Biochemist: The target is a DUF192 domain-containing protein from Bacillota, possibly just one domain of it: MRLVNESNGIELAADVKIADTFFSRFKGLMLTDSLPVGHGLYIQPCRSIHTFFMNYSIDVLYINENYEIVGADEQLEPAKMGKRYKGAYSVFELPEGTIMNTGTKVGHSIKLIK

The starting design is a 91-residue minibinder: MKTVEIKLKKVKEEDGPVAVVATLGDKEGALPIGDNPEEVTMEKVKDNARKLFGNVKFEEIGDDEVSATVNDPELAEELLEFLIELAEENQ

How does it sit on the target?

Structural biologist: Every structure and binding outcome here is computed, not measured. The binder's Val20, Leu31 and Ile33, on its strands, join helix 1 around target Phe53. Helix 2 runs past target Met81 and His50 and ends near target Arg25, Arg47 and Arg84.

Biochemist: The first trial combines V20I, I33V, D35T and N90L. What is the verdict?

Structural biologist: Beneficial, by prediction. Binder Ile20 and Val33 keep their predecessors' contact with target Phe53, and Val33 also meets target Leu31, which binder Glu39 and Val40 let go. In a binder loop, Thr35 rests on target Phe23, which aspartate only grazes. Binder Leu90 trades asparagine's hydrogen bond to target Arg25 and contact with Phe22 for packing against Arg25 and Phe26. Less polar side chains plausibly suit this aromatic patch, though no single replacement can take the credit. All four carry forward.

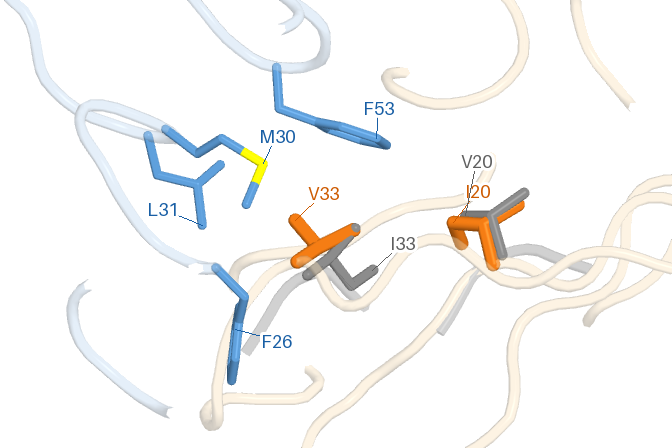
I33V and V20I near target Phe26, Met30, Leu31 and Phe53, with old side chains gray, new ones orange and target residues blue. Each close-up shows one of several predicted models, with close polar atoms joined by dashes; the text goes by what most predictions agree on, which may be fewer bonds.

Biochemist: True or false: compared with the best design so far, L79F changes binding very little.

Structural biologist: True, as modelled. Either side chain at this helix 2 position lies against target Phe52 and Met81, so the ring seems to offer little beyond leucine. Leu79 stays.

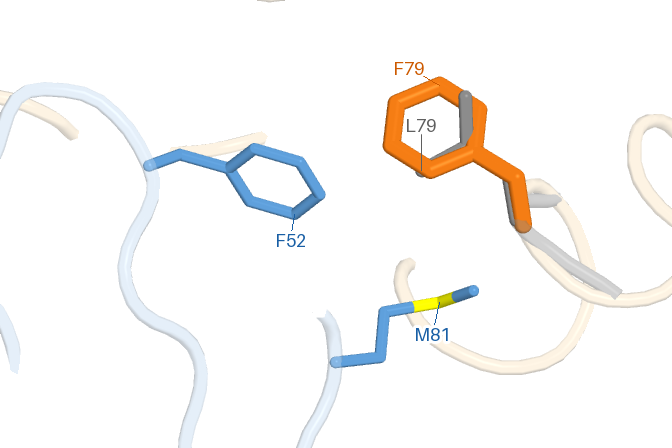
L79F beside target Phe52 and Met81.

Biochemist: Does the variant with K51M, L52V, F82Q and E85Y retain less affinity than the best design so far?

Structural biologist: Yes, far less is predicted, and it has no reliable placement on the target. Beforehand, binder Lys51 makes a backbone hydrogen bond to target Lys80, Leu52 touches target Phe52, Phe82 covers target His50 and Met81, and Glu85 pairs with target Arg84. Both packing and charge pairing probably suffer, but their shares cannot be separated.

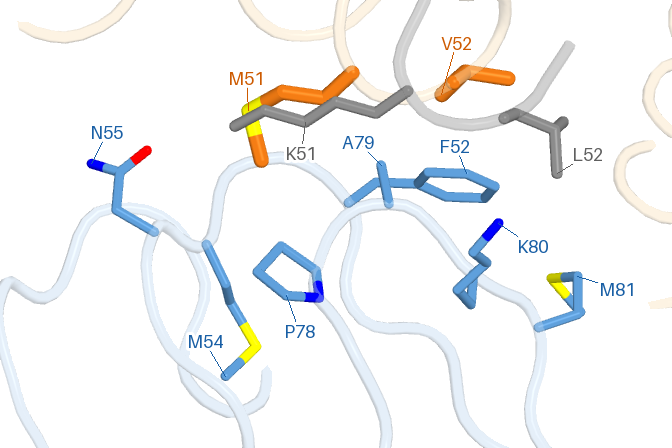
K51M and L52V near target Phe52, Ala79, Lys80 and Met81.

Biochemist: Does the K44M variant lose affinity for the target?

Structural biologist: No, it gains predicted affinity. Both lysine and methionine reach from helix 1 to target Phe53, and binder Val40 now regains target Leu31. Methionine is flexible like lysine but uncharged, which likely suits this greasy spot. Met44 is kept.

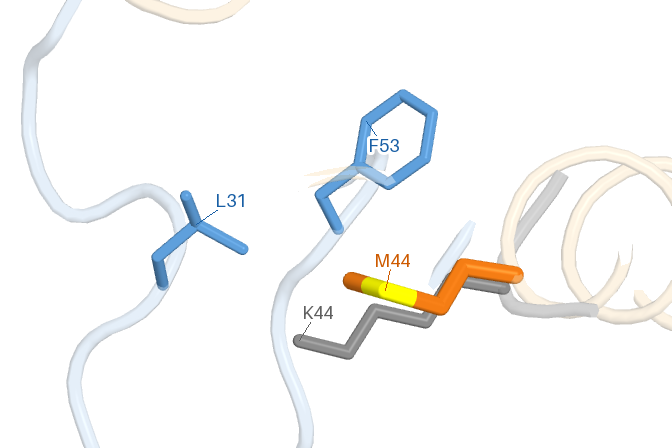
K44M beside target Leu31 and Phe53.

Biochemist: What is the verdict on I20R, L31V, F82P and E89D?

Structural biologist: Strongly detrimental in the prediction, with no trustworthy bound arrangement. Arginine brings charge to a position facing target Phe53, and valine shortens a side chain spanning target His50, Phe52 and Phe53. Proline removes an aromatic ring and may distort helix 2, while aspartate may fall short of target Arg47 and Ser48. Any of these could contribute.

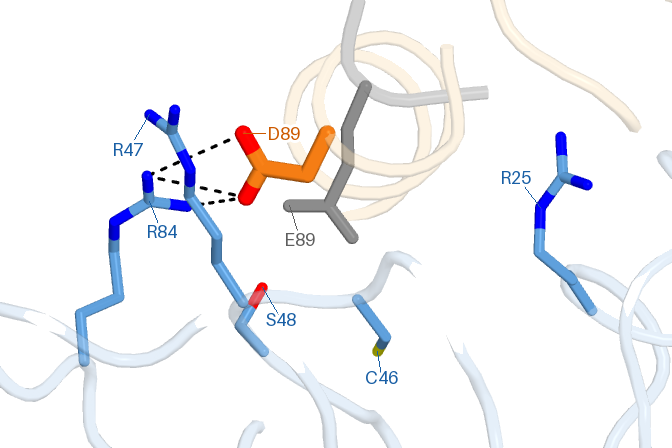
E89D near target Arg25, Arg47, Ser48 and Arg84.

Biochemist: True or false: L52R makes very little difference to binding.

Structural biologist: False; predicted binding deteriorates sharply. Leu52, on the binder's helix 1, sits against target Phe52. The variant's placement is too uncertain to give new contacts, but a long, charged side chain presumably fits that hydrophobic site poorly.

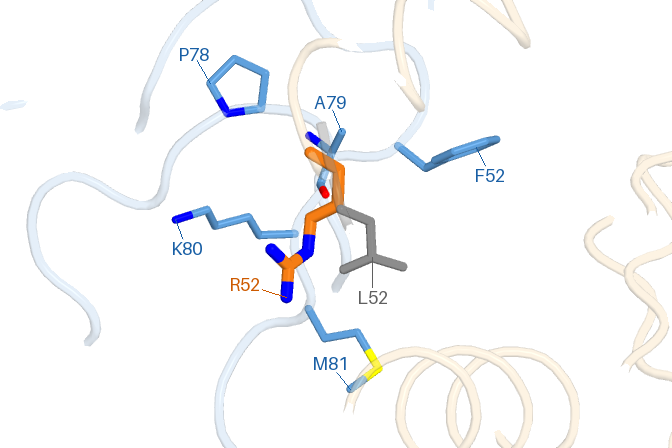
L52R near target Phe52, Pro78, Ala79 and Met81.

Biochemist: With V45A, L52Y, L86F and E89F, does the binder retain less affinity than the best design so far?

Structural biologist: Yes, it is expected to retain less. Binder Tyr52 reaches target Met81 as well as Phe52, and Phe86 settles against target His50. However, Ala45 hardly reaches target Phe53, and Phe89 lies along target Pro45, Cys46 and Arg47 without glutamate's salt bridge and hydrogen bonds. The added packing apparently fails to cover the losses.

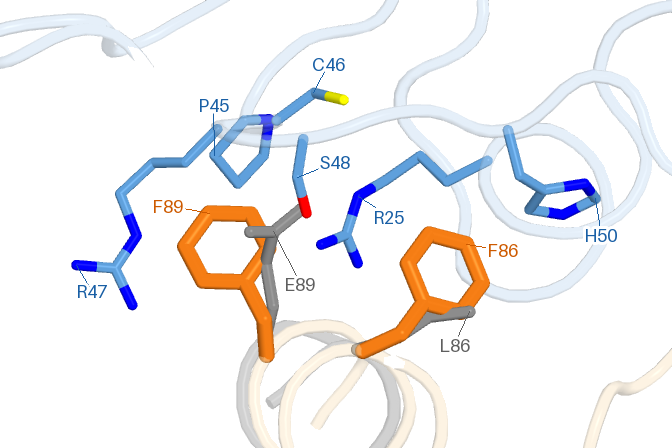
E89F and L86F near target Pro45, Cys46, Arg47 and His50.

Biochemist: Does the variant with L79N, F82H and E85L lose affinity?

Structural biologist: Yes, computed affinity drops greatly, and no convincing complex emerges. These replacements reverse the pattern along helix 2: the hydrophobic residues facing target Phe52, His50 and Met81 turn polar, while the acid paired with target Arg84 turns hydrophobic. That mismatch is the likely cause.

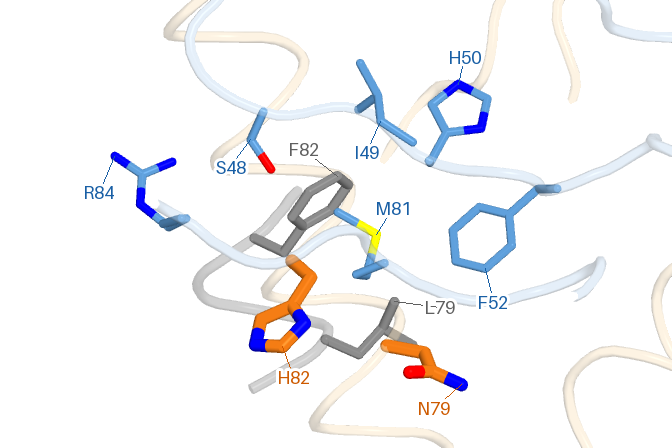
F82H and L79N near target Ile49, His50, Phe52 and Met81.

Biochemist: Your verdict on V33I, E78L, E89K and L90K?

Structural biologist: Highly detrimental, as modelled. Binder Ile33 still meets target Phe53, but Leu78 only brushes target Met81, where glutamate makes firmer contact. Lys89 puts a positive charge beside target Arg47 in place of a salt bridge, and Lys90 keeps target Phe22 while losing Arg25 and Phe26. Repulsion and thinner packing may add up.

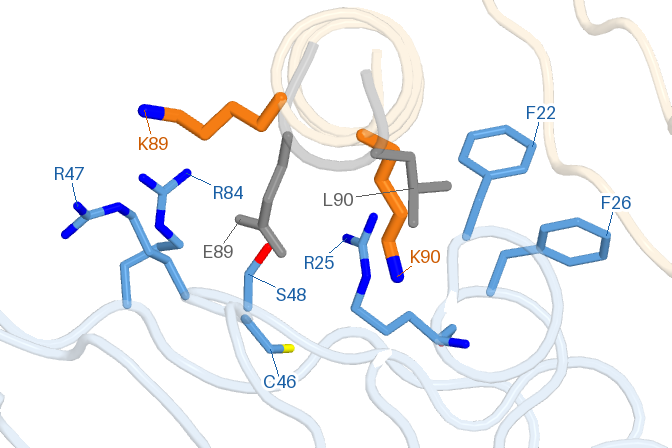
E89K and L90K near target Phe22, Arg25, Phe26 and Arg47.

Biochemist: True or false: N48V leaves binding much as it is.

Structural biologist: False; predicted binding is far weaker, with no dependable placement. Asn48, on the binder's helix 1, nestles among target Phe52, Phe53 and Ala79 and hydrogen-bonds to the backbone of Phe53. Valine's branched side chain cannot make that bond, which suggests that this hydrophobic patch needs a polar partner for its backbone.

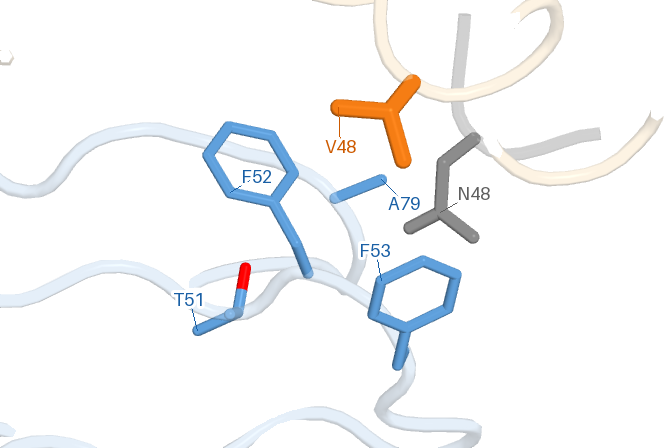
N48V beside target Thr51, Phe52, Phe53 and Ala79.

Biochemist: Does the variant with E39R, L79Y, E85D and E89M retain less affinity than the best design so far?

Structural biologist: Yes, much less, by prediction. Arg39, in a binder loop, gains packing with target Leu31, Tyr79 keeps target Phe52 and Met81, and Asp85 still pairs with target Arg84. Met89 touches target Cys46 and preserves the backbone bond to Arg25, but forfeits the polar links to Arg47 and Ser48. That is the most visible loss, though it may not explain the whole drop.

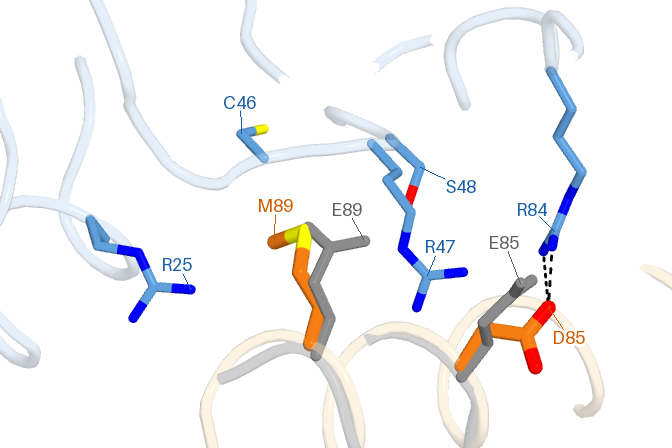
E89M and E85D near target Cys46, Arg47, Ser48 and Arg84.

Biochemist: Is affinity lost with V33Y, N48F, E81Q and L86T?

Structural biologist: Yes, the predicted loss is large, and the binder's position becomes uncertain. Its Glu81 and Leu86 only skim the target to begin with. Phe48 gives up the hydrogen bond to target Phe53, and both new rings may crowd that residue. This agrees with N48V, without isolating position 48.

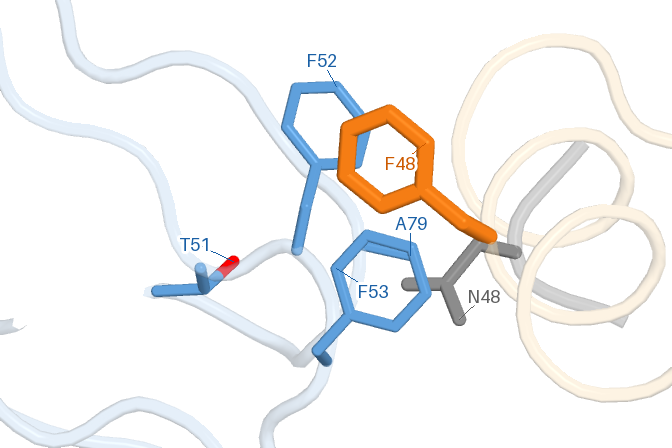
N48F, with the variant laid onto the earlier design's pose, beside target Phe52, Phe53 and Ala79.

Biochemist: What is the verdict on P32K, F82K and E89K?

Structural biologist: Severely detrimental in the model, which finds no credible fit. In the best design so far, Pro32 on strand 3 rests on target Phe26, Phe82 covers target Ser48, Ile49, His50 and Met81, and Glu89 pairs with target Arg47. The lysines probably disturb that packing while bringing positive charge toward an arginine-rich surface.

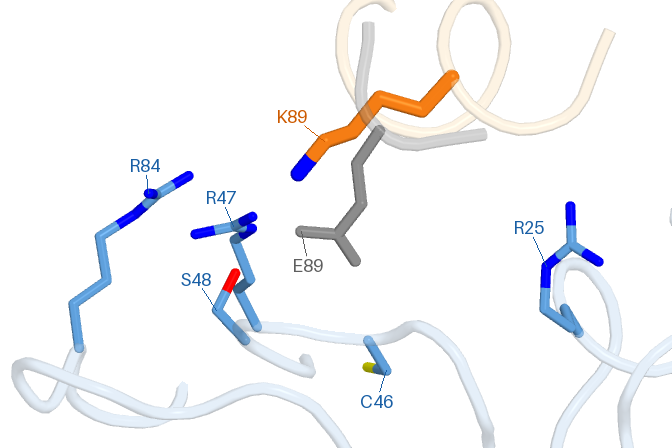
E89K near target Arg25, Arg47, Ser48 and Arg84.

Biochemist: True or false: P32K, D64E, E89K and L90K together change binding very little.

Structural biologist: False; computed binding deteriorates. Binder Lys32 lies against target Phe22 and Phe26, and loop position 64 has no lasting target contact either way. Lys89 scarcely reaches target Arg47 and Ser48, and Lys90 holds only target Phe22. Since P32K and E89K recur here with a milder loss, F82K becomes the main suspect in the previous trial.

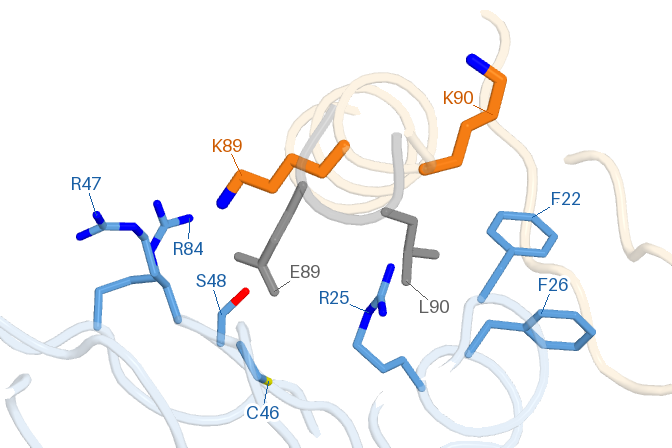
E89K and L90K beside target Phe22, Phe26, Arg47 and Ser48.

Biochemist: With E89K alone, does the binder retain less affinity than the best design so far?

Structural biologist: Yes, it is predicted to retain less. The backbone bond to target Arg25 survives, but the salt bridge and the other hydrogen bonds go, and lysine sits near the like charges of target Arg47 and Arg84. This isolates a cost at binder position 89, probably from lost bonds plus repulsion.

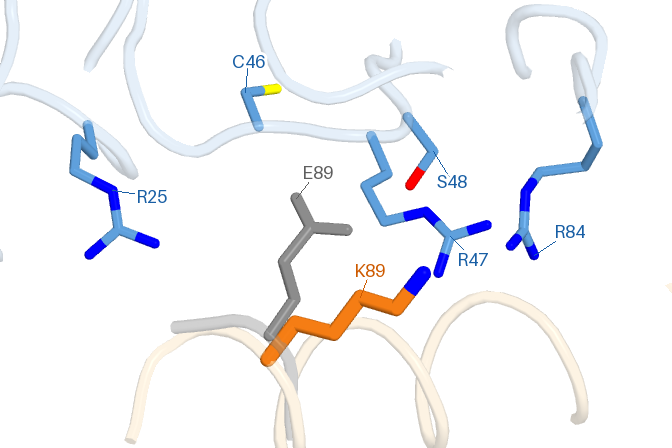
E89K beside target Arg25, Cys46, Arg47, Ser48 and Arg84.

Biochemist: Does the variant with I6L, L79F and L86Y lose affinity?

Structural biologist: No, modelled affinity rises, and all three replacements are kept. Binder Tyr86 leans on target His50, which leucine only grazes. Phe79 keeps target Phe52 and Met81, and position 6, on strand 1, makes no stable target contact before or after. Elsewhere, binder Val33 gains a backbone hydrogen bond to target Lys27 and Pro17 reaches target Phe22, while some contacts with target Phe53 and Ser48 lapse. With L79F neutral alone, Tyr86 is a plausible contributor, but it is never tested separately.

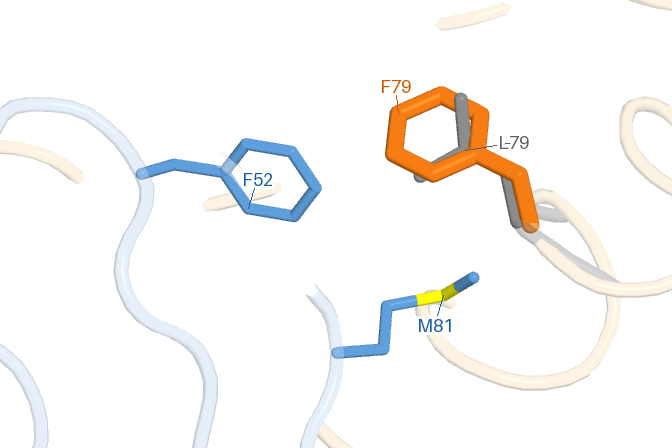
L79F next to target Phe52 and Met81.

Biochemist: Which design is best overall?

Structural biologist: The one carrying I6L, V20I, I33V, D35T, K44M, L79F, L86Y and N90L. It is predicted to bind far better than the start, with a confidently modelled interface. Its sequence is: MKTVELKLKKVKEEDGPVAIVATLGDKEGALPVGTNPEEVTMEMVKDNARKLFGNVKFEEIGDDEVSATVNDPELAEEFLEFLIEYAEELQ

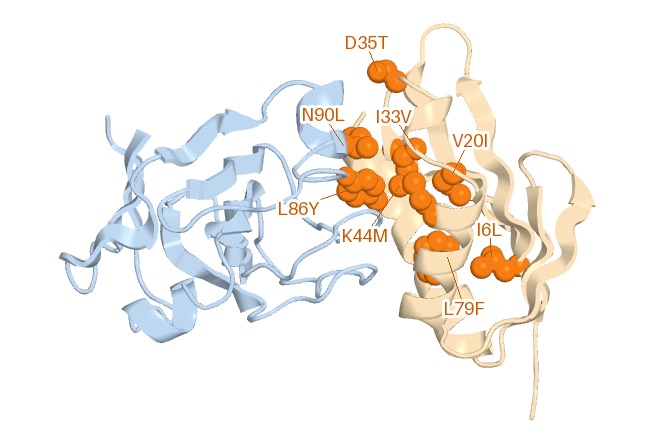
The whole final complex, with the target pale blue, the binder pale orange and the side chains that differ from the start as orange spheres.

Biochemist: So what does this target want from a binder?

Structural biologist: The predictions favor a hydrophobic cradle for target Phe52 and Phe53, built from binder Ile20, Leu31, Val33, Met44, Val45, Leu52 and either leucine or phenylalanine at 79. Within it, they favor Asn48 as a hydrogen-bond partner for the target backbone. Along helix 2, they favor aromatic Phe82 and Tyr86 against target His50, Glu85 and Glu89 facing the target's arginines, and Leu90 against target Phe22 and Phe26.

Single replacements give the clearest guidance: prefer methionine to lysine at binder position 44, and avoid valine at 48, arginine at 52 and lysine at 89. The predictions also disfavor polar residues or proline in place of Phe82, although that evidence comes only from combined replacements.